The target is the thiamine biosynthesis protein ThiS from Carboxydocella.

Target sequence: MVEILLNGQPTSIEAGTTIAALLASKNLNPQLVVVEVNREIIDRNRFAEVALNPGDQVEIVKFLGGG

Starting nanobody, numbered sequentially along the chain: QVQLVESGGGLVQAGGTLKLSCAASGSSSNFFARAWYRQAPGKQRELVASIGEGGNTDYADSVKGRFTISKDNAENTLYLRMNSLKPEDTAVYYCKAWVYLRGRLHSYWGQGTQVTVSS

This is the structural model for those sequences.
């Protein structure tokens, strides 16, 4: 388990967790969120390939409500 | 290109109300989403509330039921109405906007406005 900051809150995740896996674990639709890692906006088509590291600052912001 | 300027911060008693504003200026225009963040002394900057272009909102658990994010009809000004303020709400509050420019999504931060809640 490693720790990241998710929307400013310490959050434990399995080592090697991708953005796509994190979103799935939170039941978040990748089509309805903006994701930043360490102040970089991550294109949706990279969610499955970008793994999170200890100490990463991750922002997940919904731009559409539950549709 | 996009500048964000927060205002409306200040000193307020616990239990009080404050309304923050974030004025956007610069070229164009199509906000994708906007949000309020805050950073208390010695703490990480945290998401407080967000609002999408279509008006859907989301809130951190710590402020649900007390804070309301909104935007005006022109969509150039973002608001945060803060009710039932507590000393732990003391922080610098930052406005953030995601803006679509030339086919790419960009984000911009404001400079922040101080909110201090006394007991």
């Amino acid at each position: 388990m490693v720790e990241i900051l998710l929307n400013g809150q310490p959050t434990s995740i399995e080592a090697g967790t991708t953005i796509a896996a994190l979103l799935a674990s939170k039941n978040l639709n990748p089509q309805l969120v903006v994701v930043e890692v360490n102040r970089e906006i991550i294109d949706r088509n990279r969610f499955a390939e970008v793994a999170l590291n200890p100490g990463d600052q991750v922002e997940i912001v919904k731009f559409l409500g539950g549709g | 290109q996009v500048q964000l300027v927060e205002s409306g911060g200040g000193l307020v008693q616990a239990g009080g109300t404050l309304k923050l504003s974030c004025a956007a200026s610069g070229s164009s225009s199509n906000f994708f989403a906007r949000a309020w963040y805050r950073q208390a002394p010695g703490k990480q900057r945290e998401l407080v509330a967000s609002i999408g272009e279509g008006g859907n909102t989301d809130y951190a658990d710590s402020v649900k039921g007390r804070f309301t994010i909104s935007k005006d009809n022109a969509e150039n000004t973002l608001y945060l109405r803060m009710n039932s303020l507590k000393p732990e709400d003391t922080a610098v509050y930052y406005c953030k906007a995601w803006v679509y420019l030339r086919g790419r999504l960009h984000s911009y931060w404001g400079q922040g406005t101080q909110v201090t809640v006394s007991s």

Every structure and binding outcome here is a computed prediction, not a measurement.

## Mutant 1: R104P

The first parent is the starting nanobody, whose R104 lies in CDR3 and has no stable contact with the target. In the R104P mutant, predicted recognition of the target is poorer than in the parent. Proline makes no stable contact either, so the contacts offer no explanation, though its ring may restrict the loop.

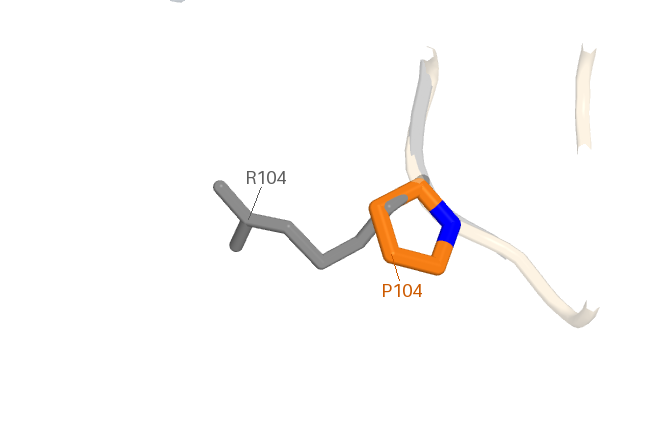
R104P, with no target residue near enough to draw; close-ups show old side chains in gray, new ones in orange and target residues in blue. In every panel, a dashed line is a polar contact in that particular model; the text goes by what most predictions agree on, which may be fewer bonds.

## Mutant 2: A33S and G52L

Binder residues A33 in CDR1 and G52 in CDR2 both graze target F63. The predicted affinity of the double mutant, set against the parent, comes out far behind. No reliable bound arrangement emerges. Added polarity at 33 or added bulk at 52 could be responsible.

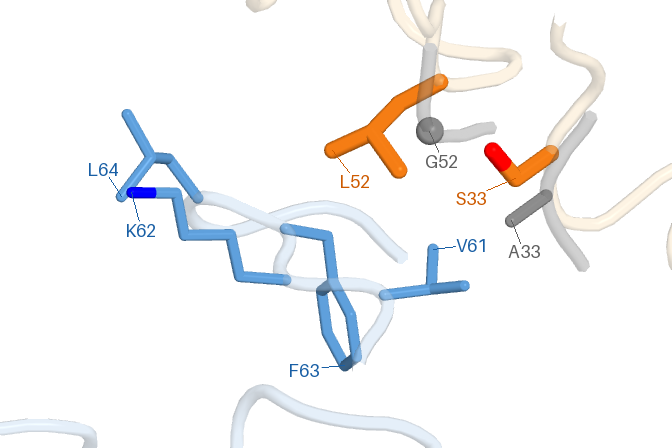
A33S and G52L with target V61, K62, F63 and L64.

## Mutant 3: S50R

S50 in CDR2 lightly touches target V61 and K62. After S50R, the predicted affinity is much lower, and the complex cannot be modelled with confidence. A long, positive side chain probably fits badly here, particularly beside the target's lysine.

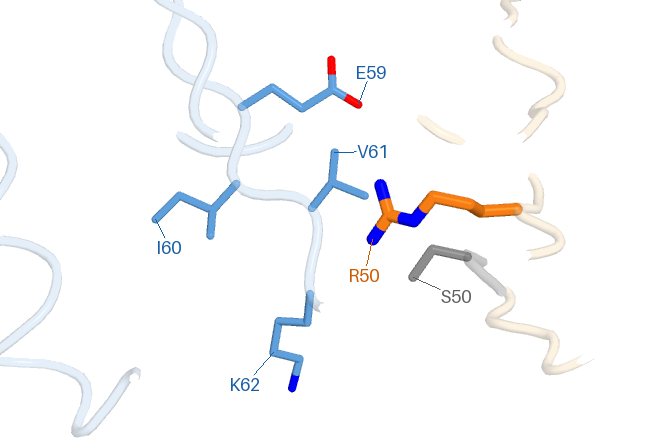
S50R with target E59, I60, V61 and K62.

## Mutant 4: L105E and S107L

In CDR3, L105 rests on target V34 and I41, while S107 hydrogen-bonds to target E36. With L105E and S107L, predicted recognition is far poorer than in the parent, and no dependable complex results. One mutation brings charge to a hydrophobic patch and the other removes a hydrogen-bonding group, so either could be at fault.

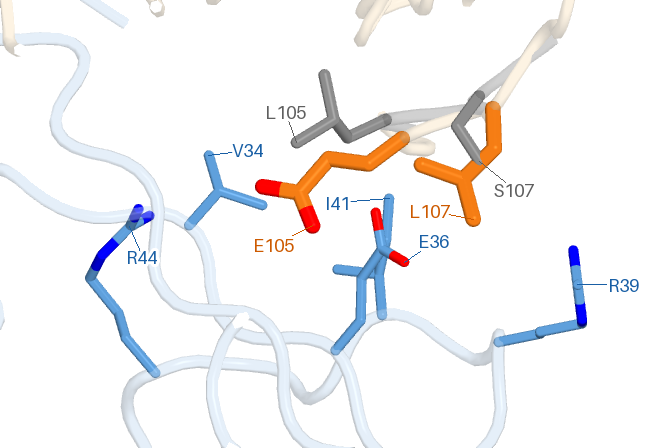
L105E and S107L with target V34, E36, R39, I41 and R44.

## Mutant 5: L101I

L101, also in CDR3, has no lasting target contact. The modelled affinity of L101I comes out behind the parent's. Isoleucine also stays clear of the target, but binder Q44 gains a hydrogen bond to target Q57, and binder N56 loses its packing on target G65. These distant shifts do not clearly explain the decline.

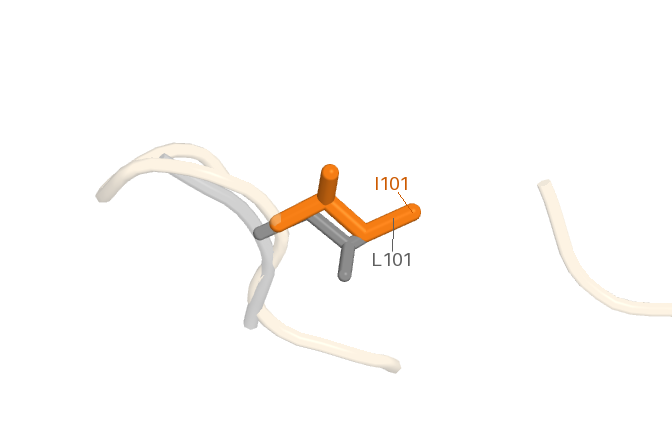
L101I, with no target residue near enough to draw.

## Mutant 6: F32L and G52K

F32 in CDR1 lies against target V34 and F63, and binder G52 skims that same F63. After F32L and G52K, the expected affinity is lower. Both new residues and binder W98 now pack on target F63, but position 32 leaves target V34. Framework residues E46 and L47 also lose their hold on target Q9 and N7. The binder may have shifted, though neither mutation can be singled out.

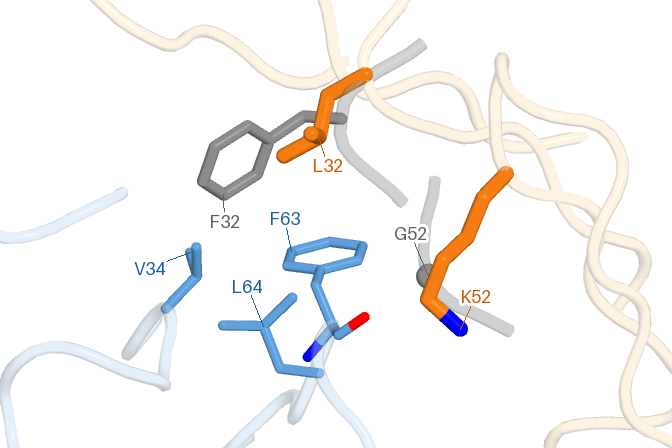
F32L and G52K with target V34, F63 and L64.

## Mutant 7: A33R

Binder A33 has only marginal contact with target F63. In the A33R mutant, predicted recognition is far poorer than in the parent. No convincing complex forms, which suggests that the space beside this aromatic ring cannot take a large, charged residue.

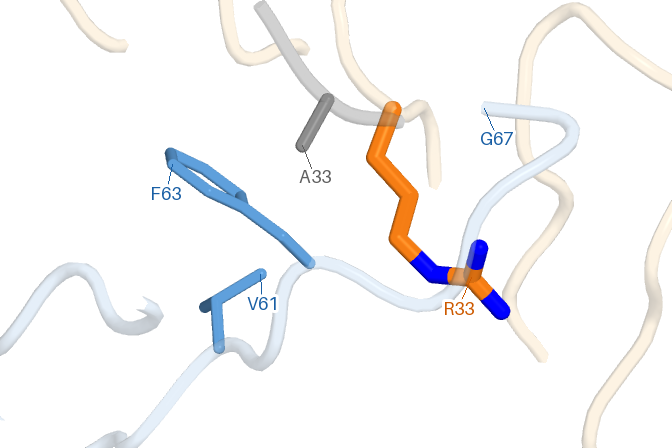
A33R with target V61, F63 and G67.

## Mutant 8: D58Y

D58 in CDR2 packs against target K62 and forms a salt bridge with it. The computed affinity of D58Y falls far behind the parent's, with no reliable placement on the target. Tyrosine is bulkier and neutral, so the lost charge pairing is a likely cause.

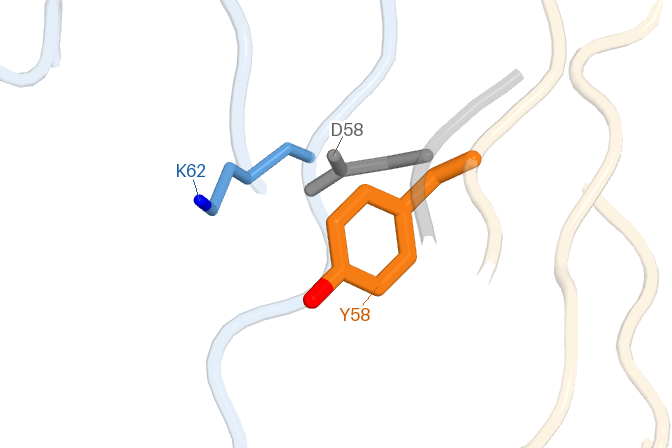
D58Y with target K62.

## Mutant 9: G52L

This time G52, at the edge of target F63, is mutated alone. After G52L, the predicted affinity is lower. Leucine and binder W98 both pack on target F63, but framework Y37 loses target E59, and framework E46 loses its hydrogen bond to target Q9. Making room for a side chain at 52 appears to cost contacts elsewhere.

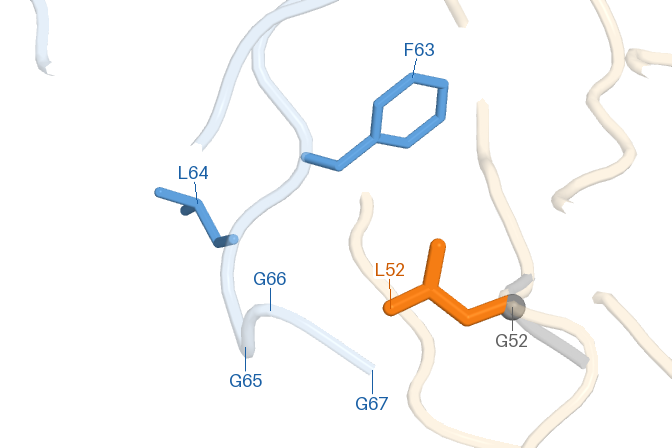
G52L with target F63, L64, G65, G66 and G67, the old binder overlaid on the new pose.

## Mutant 10: S107R

Binder S107 offers a hydrogen bond to target E36. In the S107R mutant, predicted recognition is about equal to the parent's, and the mutation is not kept. Arginine forms a salt bridge with target E36, packs on it and I41, and hydrogen-bonds to the target's R39 backbone. Binder K96 also gains a salt bridge to target E59. The cost of ordering and desolvating arginine may offset these gains.

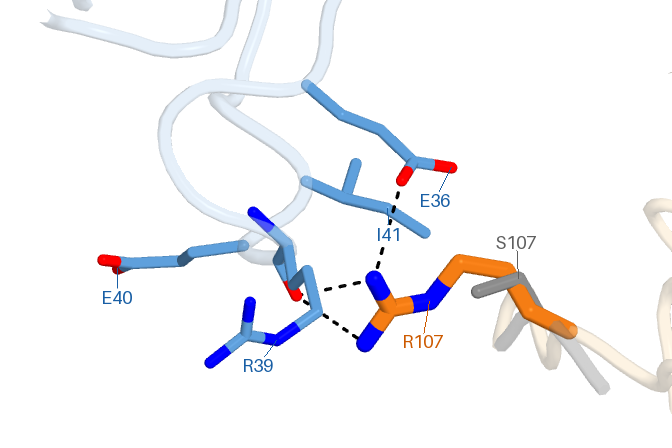
S107R with target E36, R39, E40 and I41.

## Mutant 11: G52Y

G52Y places an aromatic ring where the binder's glycine brushes target F63. Its predicted affinity comes out far behind the parent's. The model finds no trustworthy binding position, probably because the ring has too little room.

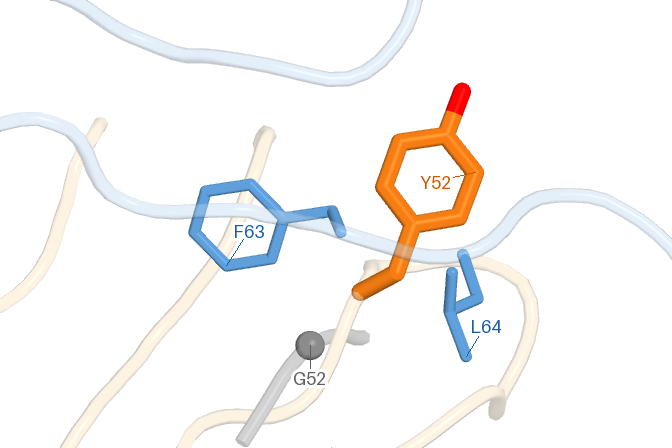
G52Y with target F63 and L64.

## Mutant 12: G52N

G52N puts a smaller, polar residue at the same spot near target F63. After this mutation, the expected affinity is much lower, and the bound structure is again uncertain. With hydrophobic and polar replacements both faring poorly, the position may depend on glycine's size or backbone freedom.

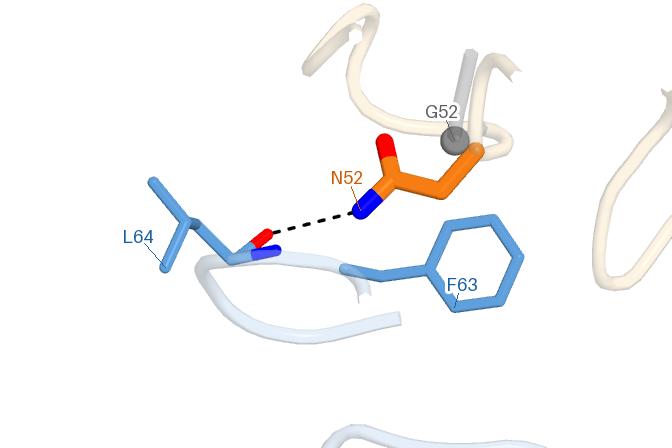
G52N with target F63 and L64.

## Mutant 13: F32M

Binder F32 spans target V34 and F63. In the F32M mutant, predicted recognition is greatly improved, and it becomes the parent. Methionine keeps only the contact with target F63, so added contacts do not account for the gain. A slimmer hydrophobic side chain may settle against that ring more easily.

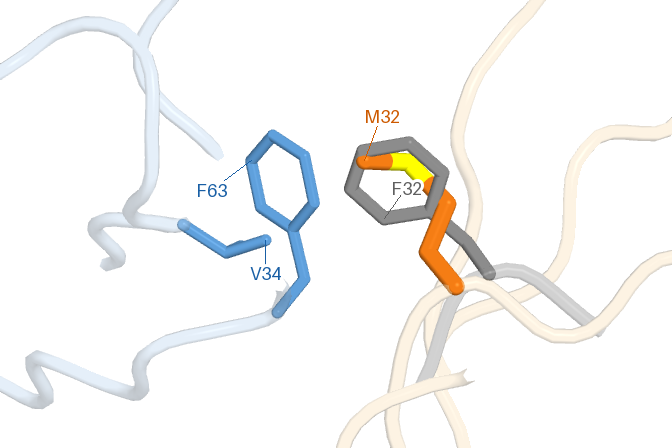
F32M with target V34 and F63.

## Mutant 14: S50K

In the new parent, S50 just reaches target V61. The modelled affinity of S50K comes out far behind. Lysine packs on target V61, but binder E46 and L47 lose target Q9 and N7, including a backbone-to-backbone hydrogen bond. As with arginine, a long, positive residue seems to disturb how the binder sits.

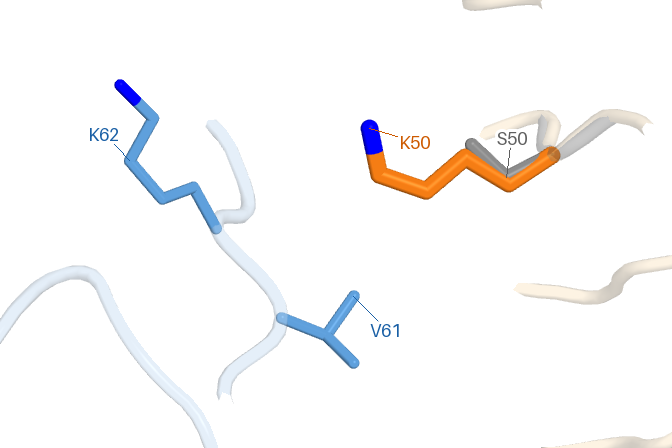
S50K with target V61 and K62, the old binder overlaid on the new pose.

## Mutant 15: R34M

Binder R34 in CDR1 has no consistent target contact. After R34M, the predicted affinity is about the same, so the parent stays. Methionine also lacks a stable contact. Binder E53 gains a backbone hydrogen bond with target F63 and packs on target L64, while binder N56 bonds to the target's G65 backbone, all without evident benefit.

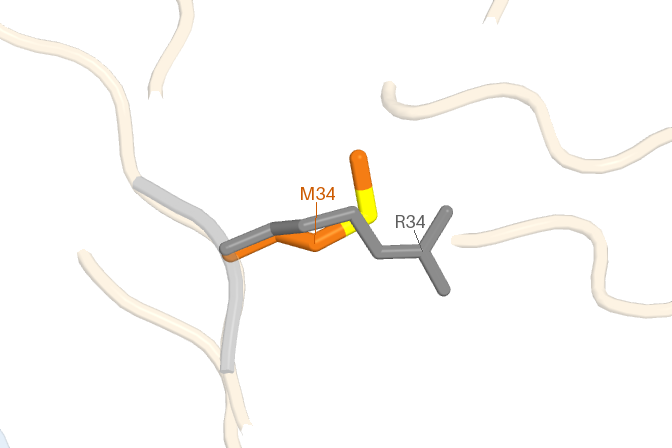
R34M, with no target residue near enough to draw.

## Mutant 16: G52D

Binder G52 now lightly touches target K62 and F63. In the G52D mutant, predicted recognition is far poorer than in the parent. Aspartate packs on target F63 and hydrogen-bonds to the target's L64 backbone, but binder A33 and N56 lose their packing on target F63 and G65, respectively. Once again, a side chain here seems to displace other contacts.

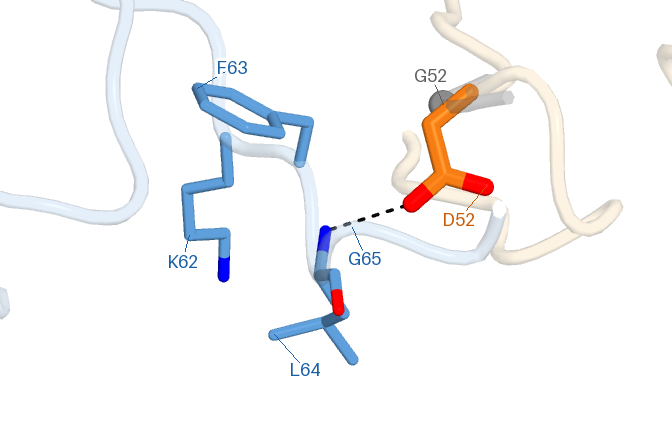
G52D with target K62, F63, L64 and G65.

## Mutant 17: W98F and H106R

In CDR3, W98 covers target V34 and V61 and hydrogen-bonds to target E36, while H106 grazes target I41. The predicted affinity of the double mutant comes out behind the parent's. Phenylalanine packs on all four of these target residues but cannot donate the hydrogen bond, and arginine still only grazes target I41. The missing bond is a plausible cause, although H106R may contribute.

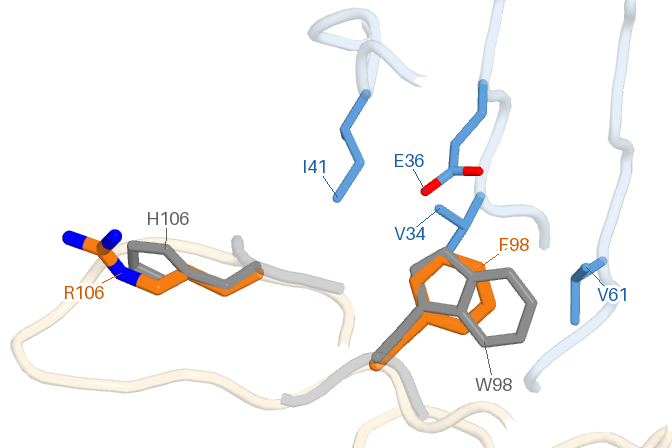
W98F and H106R with target V34, E36, I41 and V61.

## Mutant 18: E53Y

E53 in CDR2 makes only slight contact with target F63. After E53Y, the predicted affinity is higher, and this mutant becomes the parent. Y53 forms a backbone-to-backbone hydrogen bond with target F63 and packs on target L64. Glutamate made the same contacts in the R34M mutant without a gain, so the advantage may lie in an aromatic ring suiting leucine better than a carboxylate does.

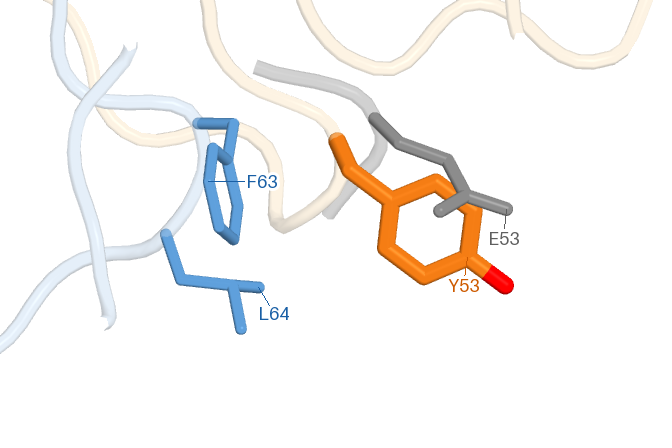
E53Y with target F63 and L64.

## Mutant 19: M32L and R34M

Binder M32 leans on target F63, and binder R34 has no stable contact. With M32L and R34M, predicted recognition is improved over the parent, and both are kept. L32 retains target F63, while M34 stays off the target. Binder N56 gains a hydrogen bond to the backbone of target K62, and binder D58 stops packing on that lysine but keeps its salt bridge. R34M alone was neutral in an earlier parent, which hints at a role for leucine, but the two may act together.

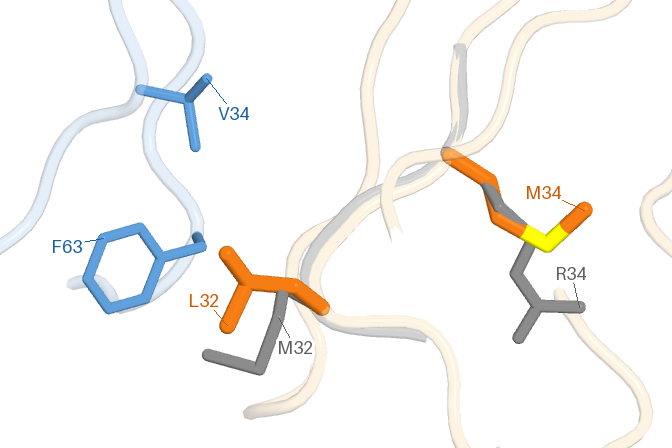
M32L and R34M with target V34 and F63.

## What the target asks of a binder

The best design carries F32L, R34M and E53Y. It is predicted to bind far better than the starting nanobody, through a confidently modelled interface.

Final sequence: QVQLVESGGGLVQAGGTLKLSCAASGSSSNFLAMAWYRQAPGKQRELVASIGYGGNTDYADSVKGRFTISKDNAENTLYLRMNSLKPEDTAVYYCKAWVYLRGRLHSYWGQGTQVTVSS

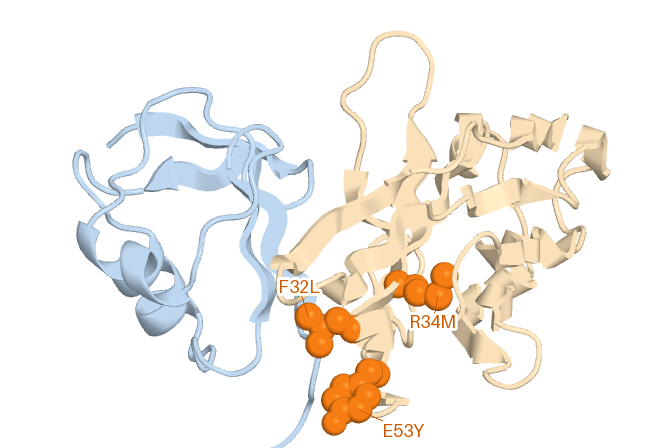
The final complex, with the target in pale blue, the binder in pale orange and side chains that differ from the start as orange spheres.

Around target F63 and L64, the predictions favor a non-aromatic hydrophobic residue at binder position 32 and tyrosine at 53, alongside the small residues A33, S50 and G52. Binder N56 adds hydrogen bonds to the target backbone nearby.

On the target's hydrophobic patch of V34, I41 and V61, they favor keeping binder W98 and L105, although both were changed only in double mutants. Target charges are met by complementary partners: binder D58 pairs with target K62, and binder K96 with target E36 and E59. Binder W98 and a polar residue at 107, serine or arginine, also engage target E36. In the framework, Y37 holds target E59, while Q44, E46 and L47 contact target L5, N7, G8 and Q9.

The predictions argue against every tested replacement of binder G52, long positive residues at 50, arginine at 33 and tyrosine at 58. They also disfavor L101I and R104P, even though those positions have no stable target contact. Above all, they favor changes that preserve the existing hydrogen bonds, since a new local contact often comes with losses elsewhere.